Q: The target is peptide methionine sulfoxide reductase MsrB: MEDKIIRSEEEWKKILTPEQYRVLRQKGTERAYTGEYWNHFEEGVYKCAGCGAELFSSDTKFDSHCGWPSYFTPLAGDRVIYKEDRSFGMIRTEVLCAKCGGHLGHVFDDGPEPTGLRYCINSVSLIFEKRPKK

The starting minibinder is: SLEEFFDRLYDILKKSKSFREFLKKLNRLFYKIVYKYGLEEFLEGVPQPLSYRDLFKIVFIKFIPYLYRKFFQ

Structure prediction before any mutation:
Amino acid sequence: MEDKIIRSEEEWKKILTPEQYRVLRQKGTERAYTGEYWNHFEEGVYKCAGCGAELFSSDTKFDSHCGWPSYFTPLAGDRVIYKEDRSFGMIRTEVLCAKCGGHLGHVFDDGPEPTGLRYCINSVSLIFEKRPKK
Amino acid sequence: SLEEFFDRLYDILKKSKSFREFLKKLNRLFYKIVYKYGLEEFLEGVPQPLSYRDLFKIVFIKFIPYLYRKFFQ
Repeated sequence: MEDKIIRSEEEWKKILTPEQYRVLRQKGTERAYTGEYWNHFEEGVYKCAGCGAELFSSDTKFDSHCGWPSYFTPLAGDRVIYKEDRSFGMIRTEVLCAKCGGHLGHVFDDGPEPTGLRYCINSVSLIFEKRPKK
Repeated sequence: SLEEFFDRLYDILKKSKSFREFLKKLNRLFYKIVYKYGLEEFLEGVPQPLSYRDLFKIVFIKFIPYLYRKFFQ
């Protein structure tokens, strides 16, 4: 990603709401079943709330019953980056916005076809843009 | 209560057509019980989100003993 966004944490605090900052920059997690998008299935694109990068399409969103918005793949392979997370004696894969490095959530291998993946993403890390097309 | 959790757990076990379906329903039941009985303190010691498999382990290894301590201690 040649066009990454780099901002100081002080600047991020001015741009983001406290909850967005807690999740995107401090790696917090919204409570299950409380976010805006866990039960949201309109046609459009989910963008990074920090930088506006397009991350997930509604076409890949599915009902995971996990309490967070879930996708079986991102819009493109270069939109997210991954980090190993060994918290609590468990191994998880953290998913971050490739453009600004904001924390999005985690990905698991217990998802549906075609990928078998479940990107479990915080609603607070996302902003939906309606694109009623087709 | 503990009785409600086990009653619903038994119901999910009987009604689920696959282990994967059971795990999804278990995940939802877990959060319903946590929020209904104000047990959010339990979540502070558990990573979120989890794989379905890890949630299953957390429920049986940690959450059920926690419920016993909470309601019988």

A: All structures here are computed, and every effect on binding is a prediction rather than a measurement.

Q: Would Asp54Pro in the binder help or hurt the interaction with the target?

A: Hurt, and badly, the prediction says. Asp54 in helix 4 rests against the target's Met90; with proline, the binder finds no reliable placement. Proline lacks a backbone NH and probably disrupts the helix. The starting design remains the template on which edits are made.

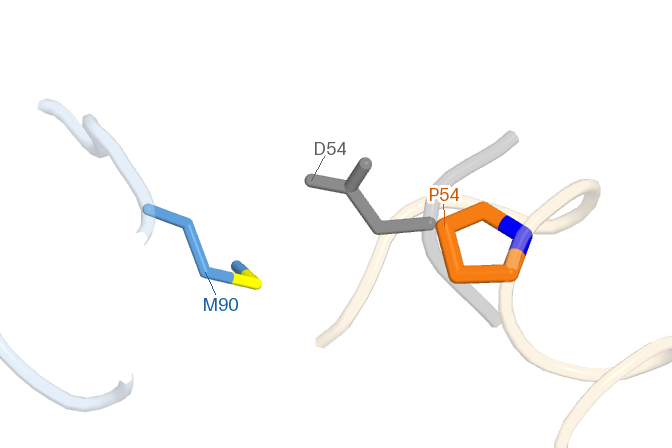
Asp54Pro near target Met90, with the old side chain gray, the new one orange and target residues blue. The close-ups each come from a single predicted structure, whose polar contacts are dashed; the text goes by what most predictions agree on, which may be fewer bonds.

Q: Is binding better after Glu40Arg with Ser51Thr, or not?

A: Not. It's predicted to be worse. Glu40 in helix 3 lies against the target's Arg31, so arginine there brings two positive charges together. Loop position 51 touches target Phe108 as either serine or threonine. Repulsion is a plausible cause, but this round doesn't separate the edits.

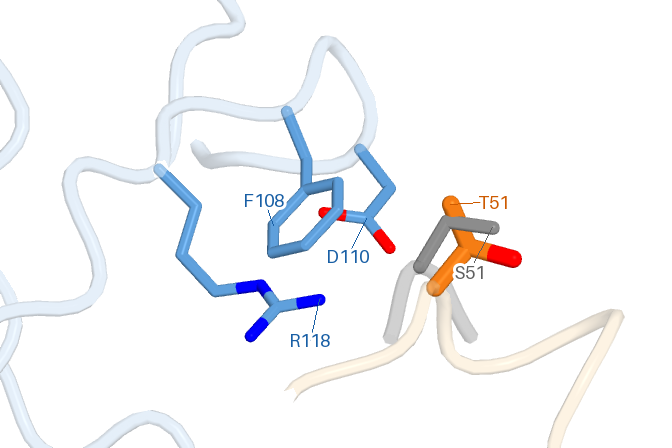
Ser51Thr with target Phe108, Asp110 and Arg118.

Q: Does Gln48Lys cost us anything in binding?

A: Yes, predicted binding drops. Like glutamine, lysine at this loop position touches the target's Trp68 and hydrogen-bonds through its backbone to target Thr29 and Arg92. It even adds packing against Thr29, so the contacts don't explain the loss.

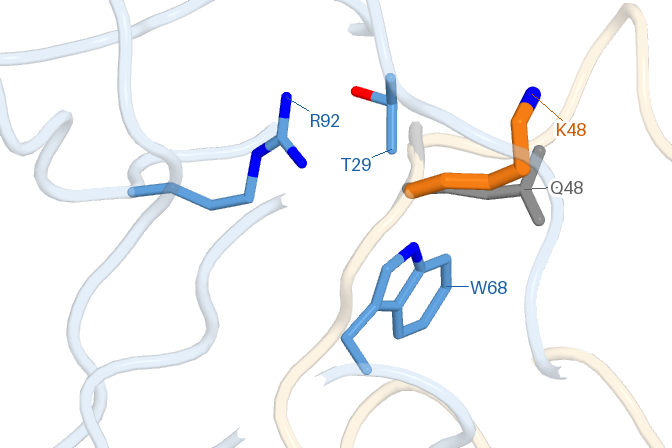
Gln48Lys with target Thr29, Trp68 and Arg92.

Q: Would Leu2Lys help or hurt?

A: Help, according to the prediction, so it joins the template. Neither residue at this helix 1 position makes lasting contact with the target. Elsewhere, binder Arg28 settles against target Tyr33, though how the edit would cause that is unclear.

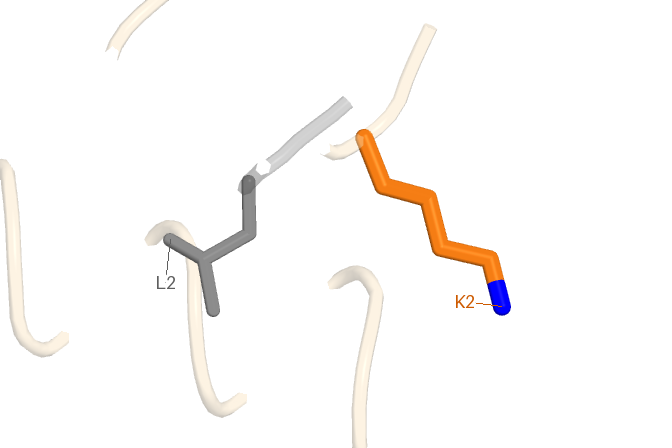
Leu2Lys, with no target residue near enough to draw.

Q: Is binding better after Tyr35Lys with Pro49Val?

A: No, it's predicted to be far worse. Tyr35 in helix 2 leans on the target's Ala32 and hydrogen-bonds to its backbone; lysine does neither. The loop's Pro49 sits in a pocket of target Trp68, His106, Phe108 and Cys120. Valine still occupies it, but binder Gln48 loses its backbone hydrogen bonds, and binder Glu40 loses a salt bridge to target Arg31. Either edit could be responsible.

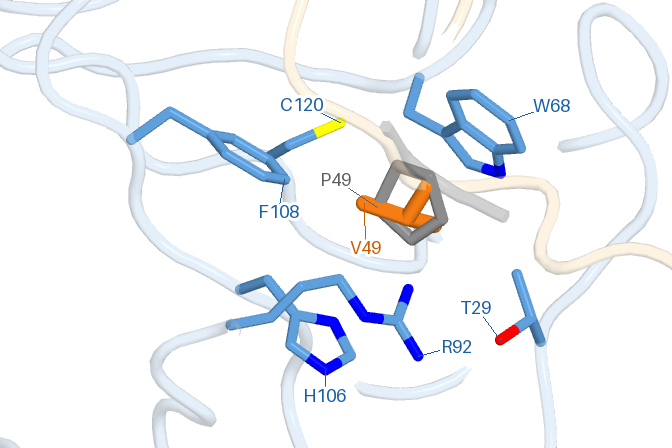
Pro49Val among target Trp68, His106, Phe108 and Cys120.

Q: Does Asn27Arg cost any binding?

A: Yes, a great deal in the model. Asn27 in helix 2 hydrogen-bonds to the backbone of target His65. Arginine gives that up to lie against target Cys66, close to the target's positive Arg118. A lost bond and added repulsion probably both contribute.

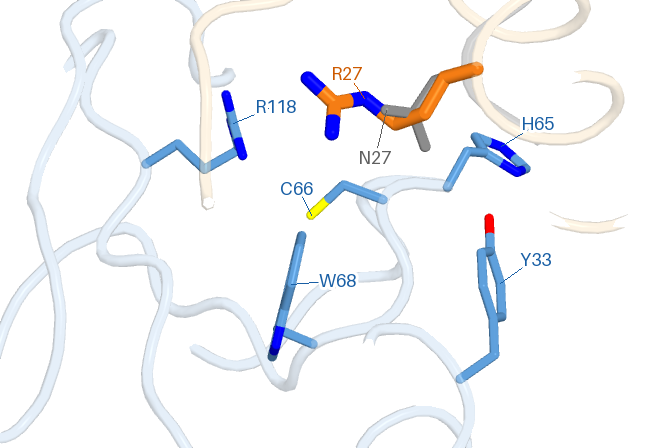
Asn27Arg with target His65, Cys66 and Arg118.

Q: Would Glu40Tyr help or hurt the interaction?

A: Hurt, with a large predicted loss. The salt bridge to target Arg31 disappears, and the binder adopts a different pose, with the tyrosine against target Tyr82. This suggests that a negative charge here helps hold the binder in place.

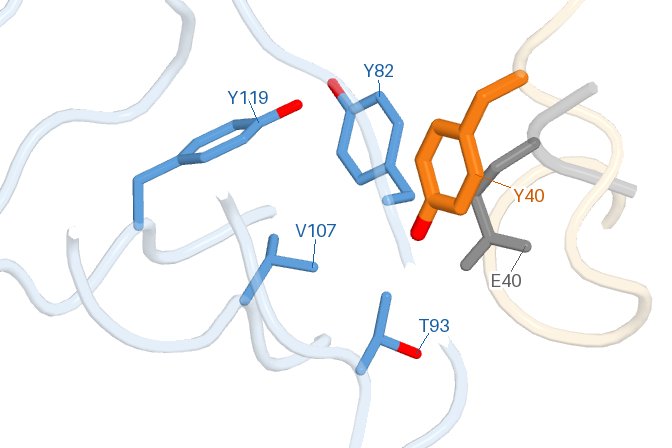
Glu40Tyr near target Tyr82, Thr93, Val107 and Tyr119, with the old binder laid onto the new pose.

Q: Is binding better after Tyr35Asp with Pro49Leu, or not?

A: Not. The computed result is much worse. Aspartate loses the tyrosine's hold on target Ala32. Leucine reaches target Thr29 and Gly105 but leaves Phe108, while binder Gln48 loses its bond to Thr29. The loop may be seated less well, though the two effects can't be separated.

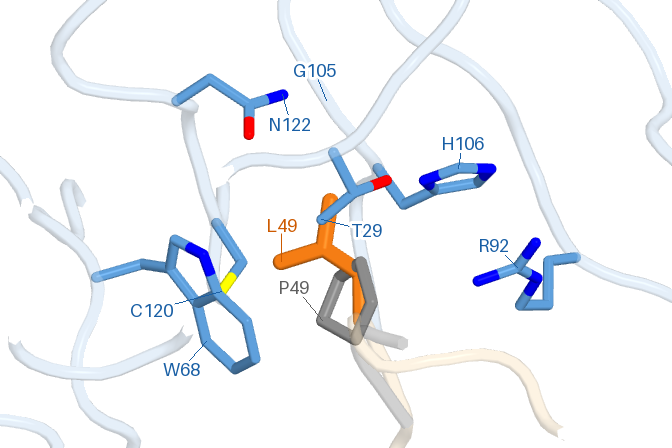
Pro49Leu with target Thr29, Trp68, Gly105 and His106.

Q: Does Arg28Ser cost us anything?

A: No cost; predicted binding holds about level. Arg28 in helix 2 rests on target Tyr33, whereas serine hydrogen-bonds to that tyrosine and to the backbone of target His65. The trade looks even, and the template keeps arginine.

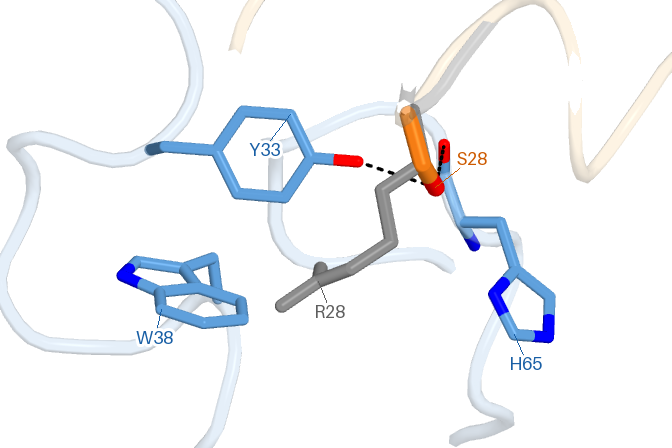
Arg28Ser with target Tyr33, Trp38 and His65.

Q: Would Pro47Trp with Gln48Ile help or hurt?

A: Hurt severely, by the prediction. Pro47 nestles against the target's hydrophobic Phe88 and Met90. Tryptophan only grazes target Thr29 and Trp68, while isoleucine takes over the proline's old patch and loses the backbone bonds at position 48. Binder Pro49 also slips off target His106, and the Glu40 salt bridge goes. The loop appears to have shifted.

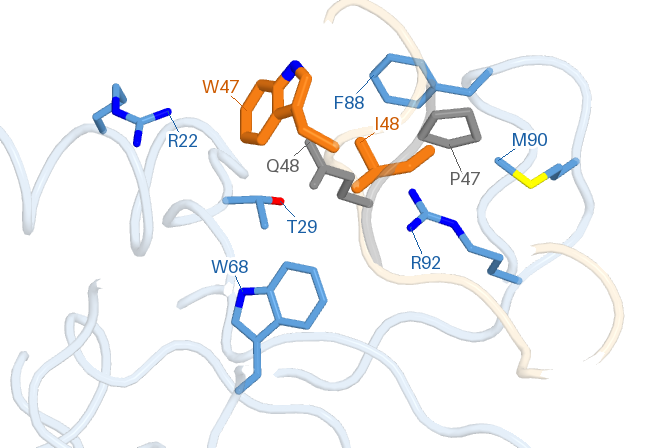
Pro47Trp and Gln48Ile with target Thr29, Trp68, Phe88, Met90 and Arg92.

Q: Is binding better after Tyr35Ile?

A: No, it's expected to be worse. Isoleucine touches target Tyr33 instead of Ala32, and binder Arg28 comes away from Tyr33. Shorter and without a hydroxyl, isoleucine cannot hydrogen-bond to the target's backbone, and hydrophobic contact alone seems a poor substitute.

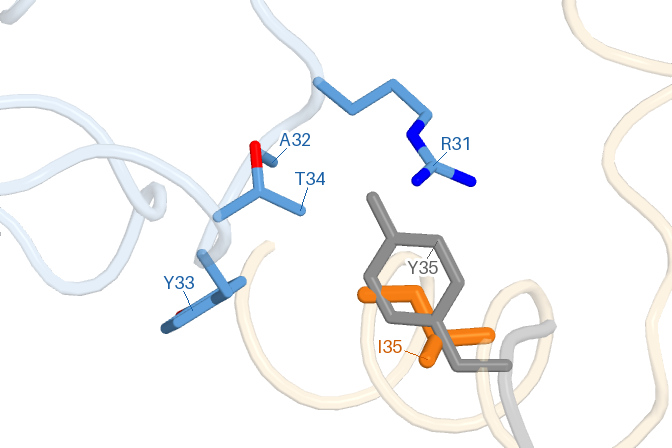
Tyr35Ile with target Arg31, Ala32, Tyr33 and Thr34.

Q: Does Gln48Ile alone cost any binding?

A: Yes, binding is lost in the model. The backbone bonds to target Thr29 and Arg92 survive, but the side chain no longer meets target Trp68. Lysine kept that contact and also fared worse, so glutamine's neutral amide may matter too.

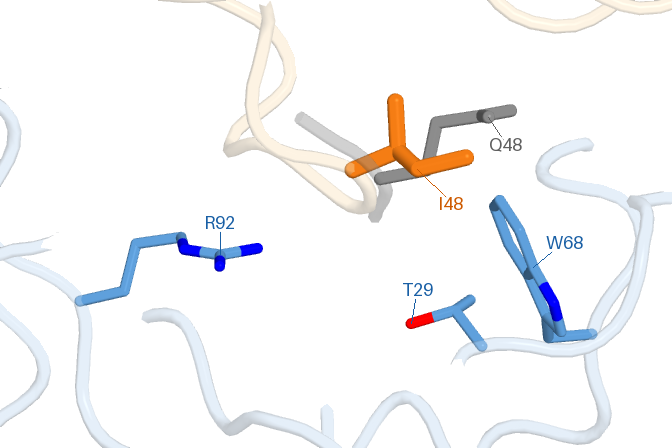
Gln48Ile with target Thr29, Trp68 and Arg92.

Q: Would Leu50Met help or hurt?

A: It's predicted to help, and it enters the template. This loop residue keeps its backbone bond to target Arg118 but stops touching target Met90. Binder Asn27 gains hydrogen bonds to target Tyr33 and the Cys66 backbone, and binder Pro47 reaches target Arg92, though binder Gln48 loses its bond to that arginine. Flexible, unbranched methionine may let the wider interface settle.

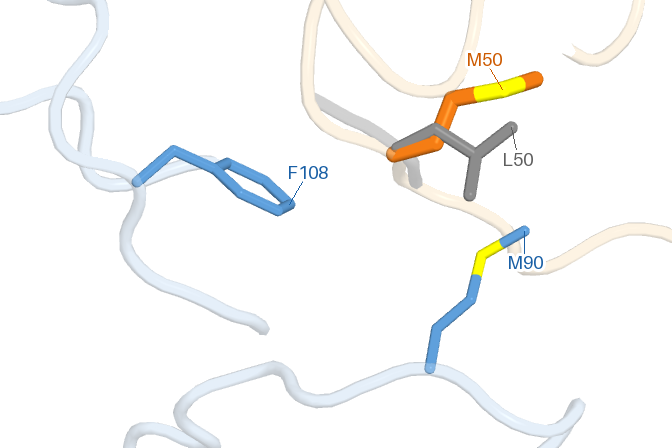
Leu50Met with target Met90 and Phe108.

Q: Is binding better after Lys24Arg with Arg28Glu, or not?

A: Not better; essentially unchanged in the prediction, so the template stays. In helix 2, Arg24 lies against target His65 as lysine did. Glu28 swaps contact with target Tyr33 for packing and a hydrogen bond to His65, apparently another even exchange.

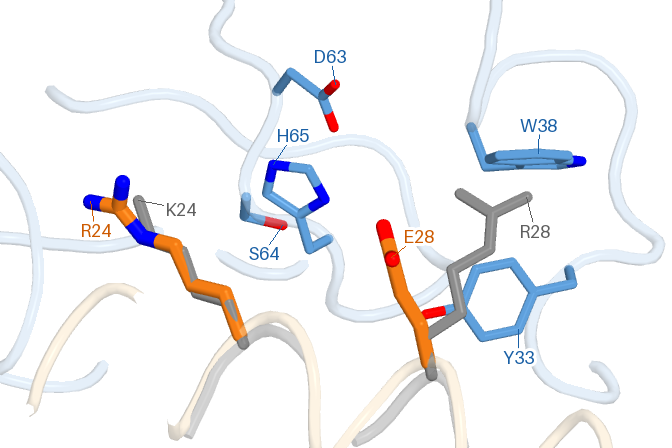
Lys24Arg and Arg28Glu with target Tyr33, Asp63 and His65.

Q: Do Lys24Gln and Pro49Ile together cost us anything?

A: Yes, modelled binding weakens. Glutamine still touches target His65, and isoleucine keeps the pocket contacts. However, binder Pro47 leaves target Arg92, and binder Gln48 loses its bond to target Thr29. Proline's ring may shape the loop for its neighbours, though Lys24Gln could share the blame.

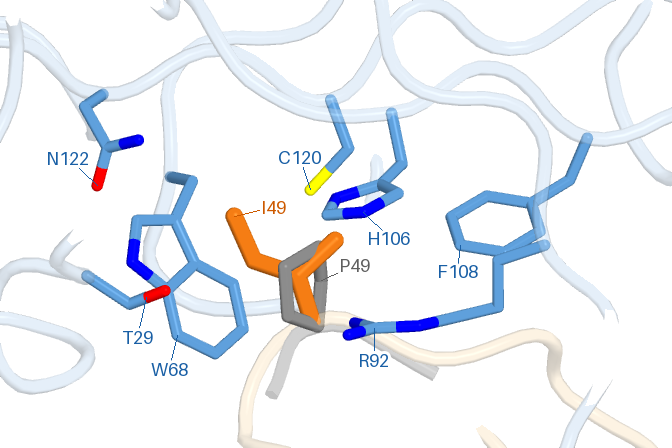
Pro49Ile with target Thr29, Trp68, His106 and Phe108.

Q: Would Pro49Phe with Met50Ile help or hurt?

A: Hurt, by a wide computed margin. Phenylalanine extends to target Thr29, Gly105, Ile121 and Asn122, and isoleucine restores contact with target Met90. Yet binder Asn27 loses its bonds to target Tyr33 and Cys66, and binder Tyr35 leaves target Arg31. A fuller pocket may come at the expense of helix 2, but neither edit is isolated.

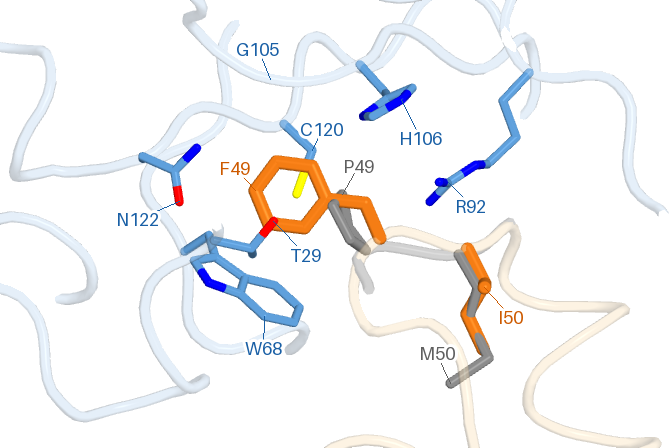
Pro49Phe and Met50Ile with target Trp68, Gly105, His106 and Asn122.

Q: Is binding better after Tyr35Val?

A: No, it's predicted to be far worse. Tyrosine contacts target Arg31 and Ala32 and bonds to the latter's backbone; valine scarcely reaches Ala32. Binder Asn27 loses its bonds to target Tyr33 and Cys66. Binder Arg28 gains a salt bridge to target Asp63 and contacts with His65, evidently too little to compensate.

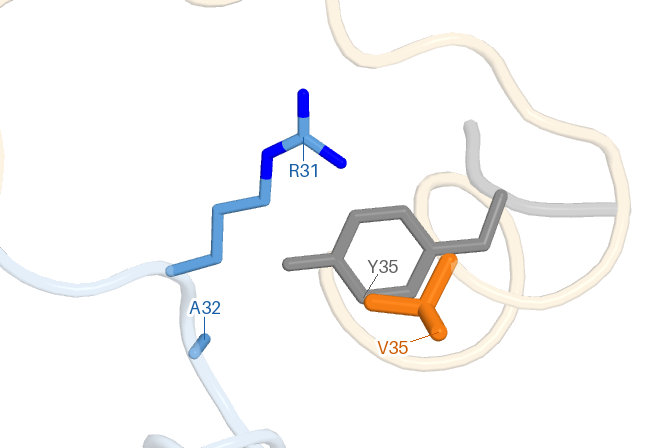
Tyr35Val with target Arg31 and Ala32.

Q: Does Tyr52Asp cost any binding?

A: Yes, the prediction shows a loss. Tyr52 in helix 4 lies against target Asp110 and Arg118 and hydrogen-bonds to the backbone of target Ser64. Aspartate retains only the Asp110 contacts, including a bond from its own backbone, and the adjacent negative charges probably repel.

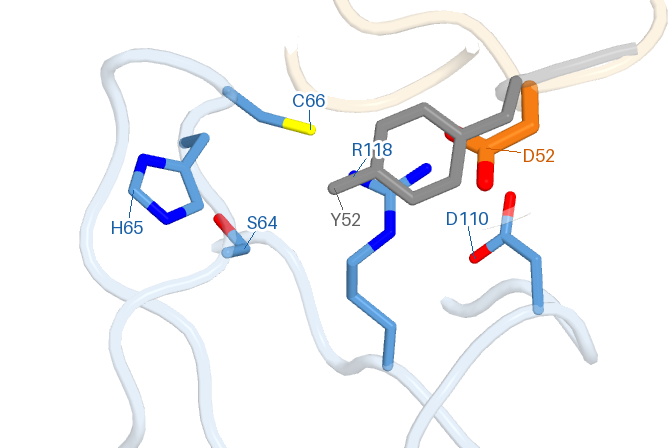
Tyr52Asp with target Ser64, Asp110 and Arg118.

Q: Would Ser18Lys with Glu40Asp help or hurt?

A: Help, in the model, and both join the template. Position 18 in helix 2 has no stable target contact either way, while the shorter Asp40 preserves the salt bridge to target Arg31. Binder Gln48 regains its bond to target Arg92, and binder Arg20 loses one to the target's Asp110 backbone. Neither edit can be credited alone.

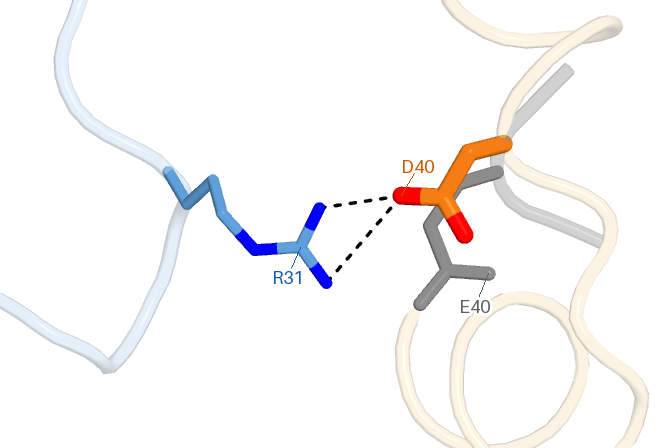
Glu40Asp with target Arg31.

Q: Which design comes out best overall?

A: The one carrying Leu2Lys, Ser18Lys, Glu40Asp and Leu50Met. It is predicted to bind far better than the start, with a confidently modelled interface: SKEEFFDRLYDILKKSKKFREFLKKLNRLFYKIVYKYGLDEFLEGVPQPMSYRDLFKIVFIKFIPYLYRKFFQ

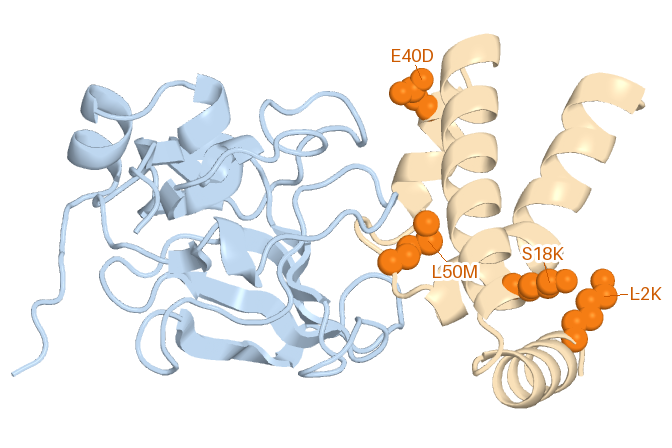
The final complex, with the target pale blue, the binder pale orange and side chains that differ from the start as orange spheres.

Q: What does this target want from a binder?

A: The predictions favor a binder loop with Pro47 on target Phe88 and Met90, Gln48 on target Trp68, and Pro49 in the aromatic pocket, secured by backbone bonds to target Thr29, Arg92 and Arg118. Methionine beats leucine at binder position 50. The case for both prolines rests on paired edits.

Around that loop, they favor binder side chains that hydrogen-bond to the target's backbone: Asn27 to His65 and Cys66, Tyr35 to Ala32, and Tyr52 to Ser64. Binder position 40 does best with an acid facing target Arg31, while position 28 tolerates different polar residues.

They disfavor like charges beside target Arg31, Asp110 or Arg118, shorter aliphatic replacements for binder Tyr35, and proline at position 54 in helix 4. Extra pocket contacts bring no predicted benefit when the surrounding hydrogen bonds give way.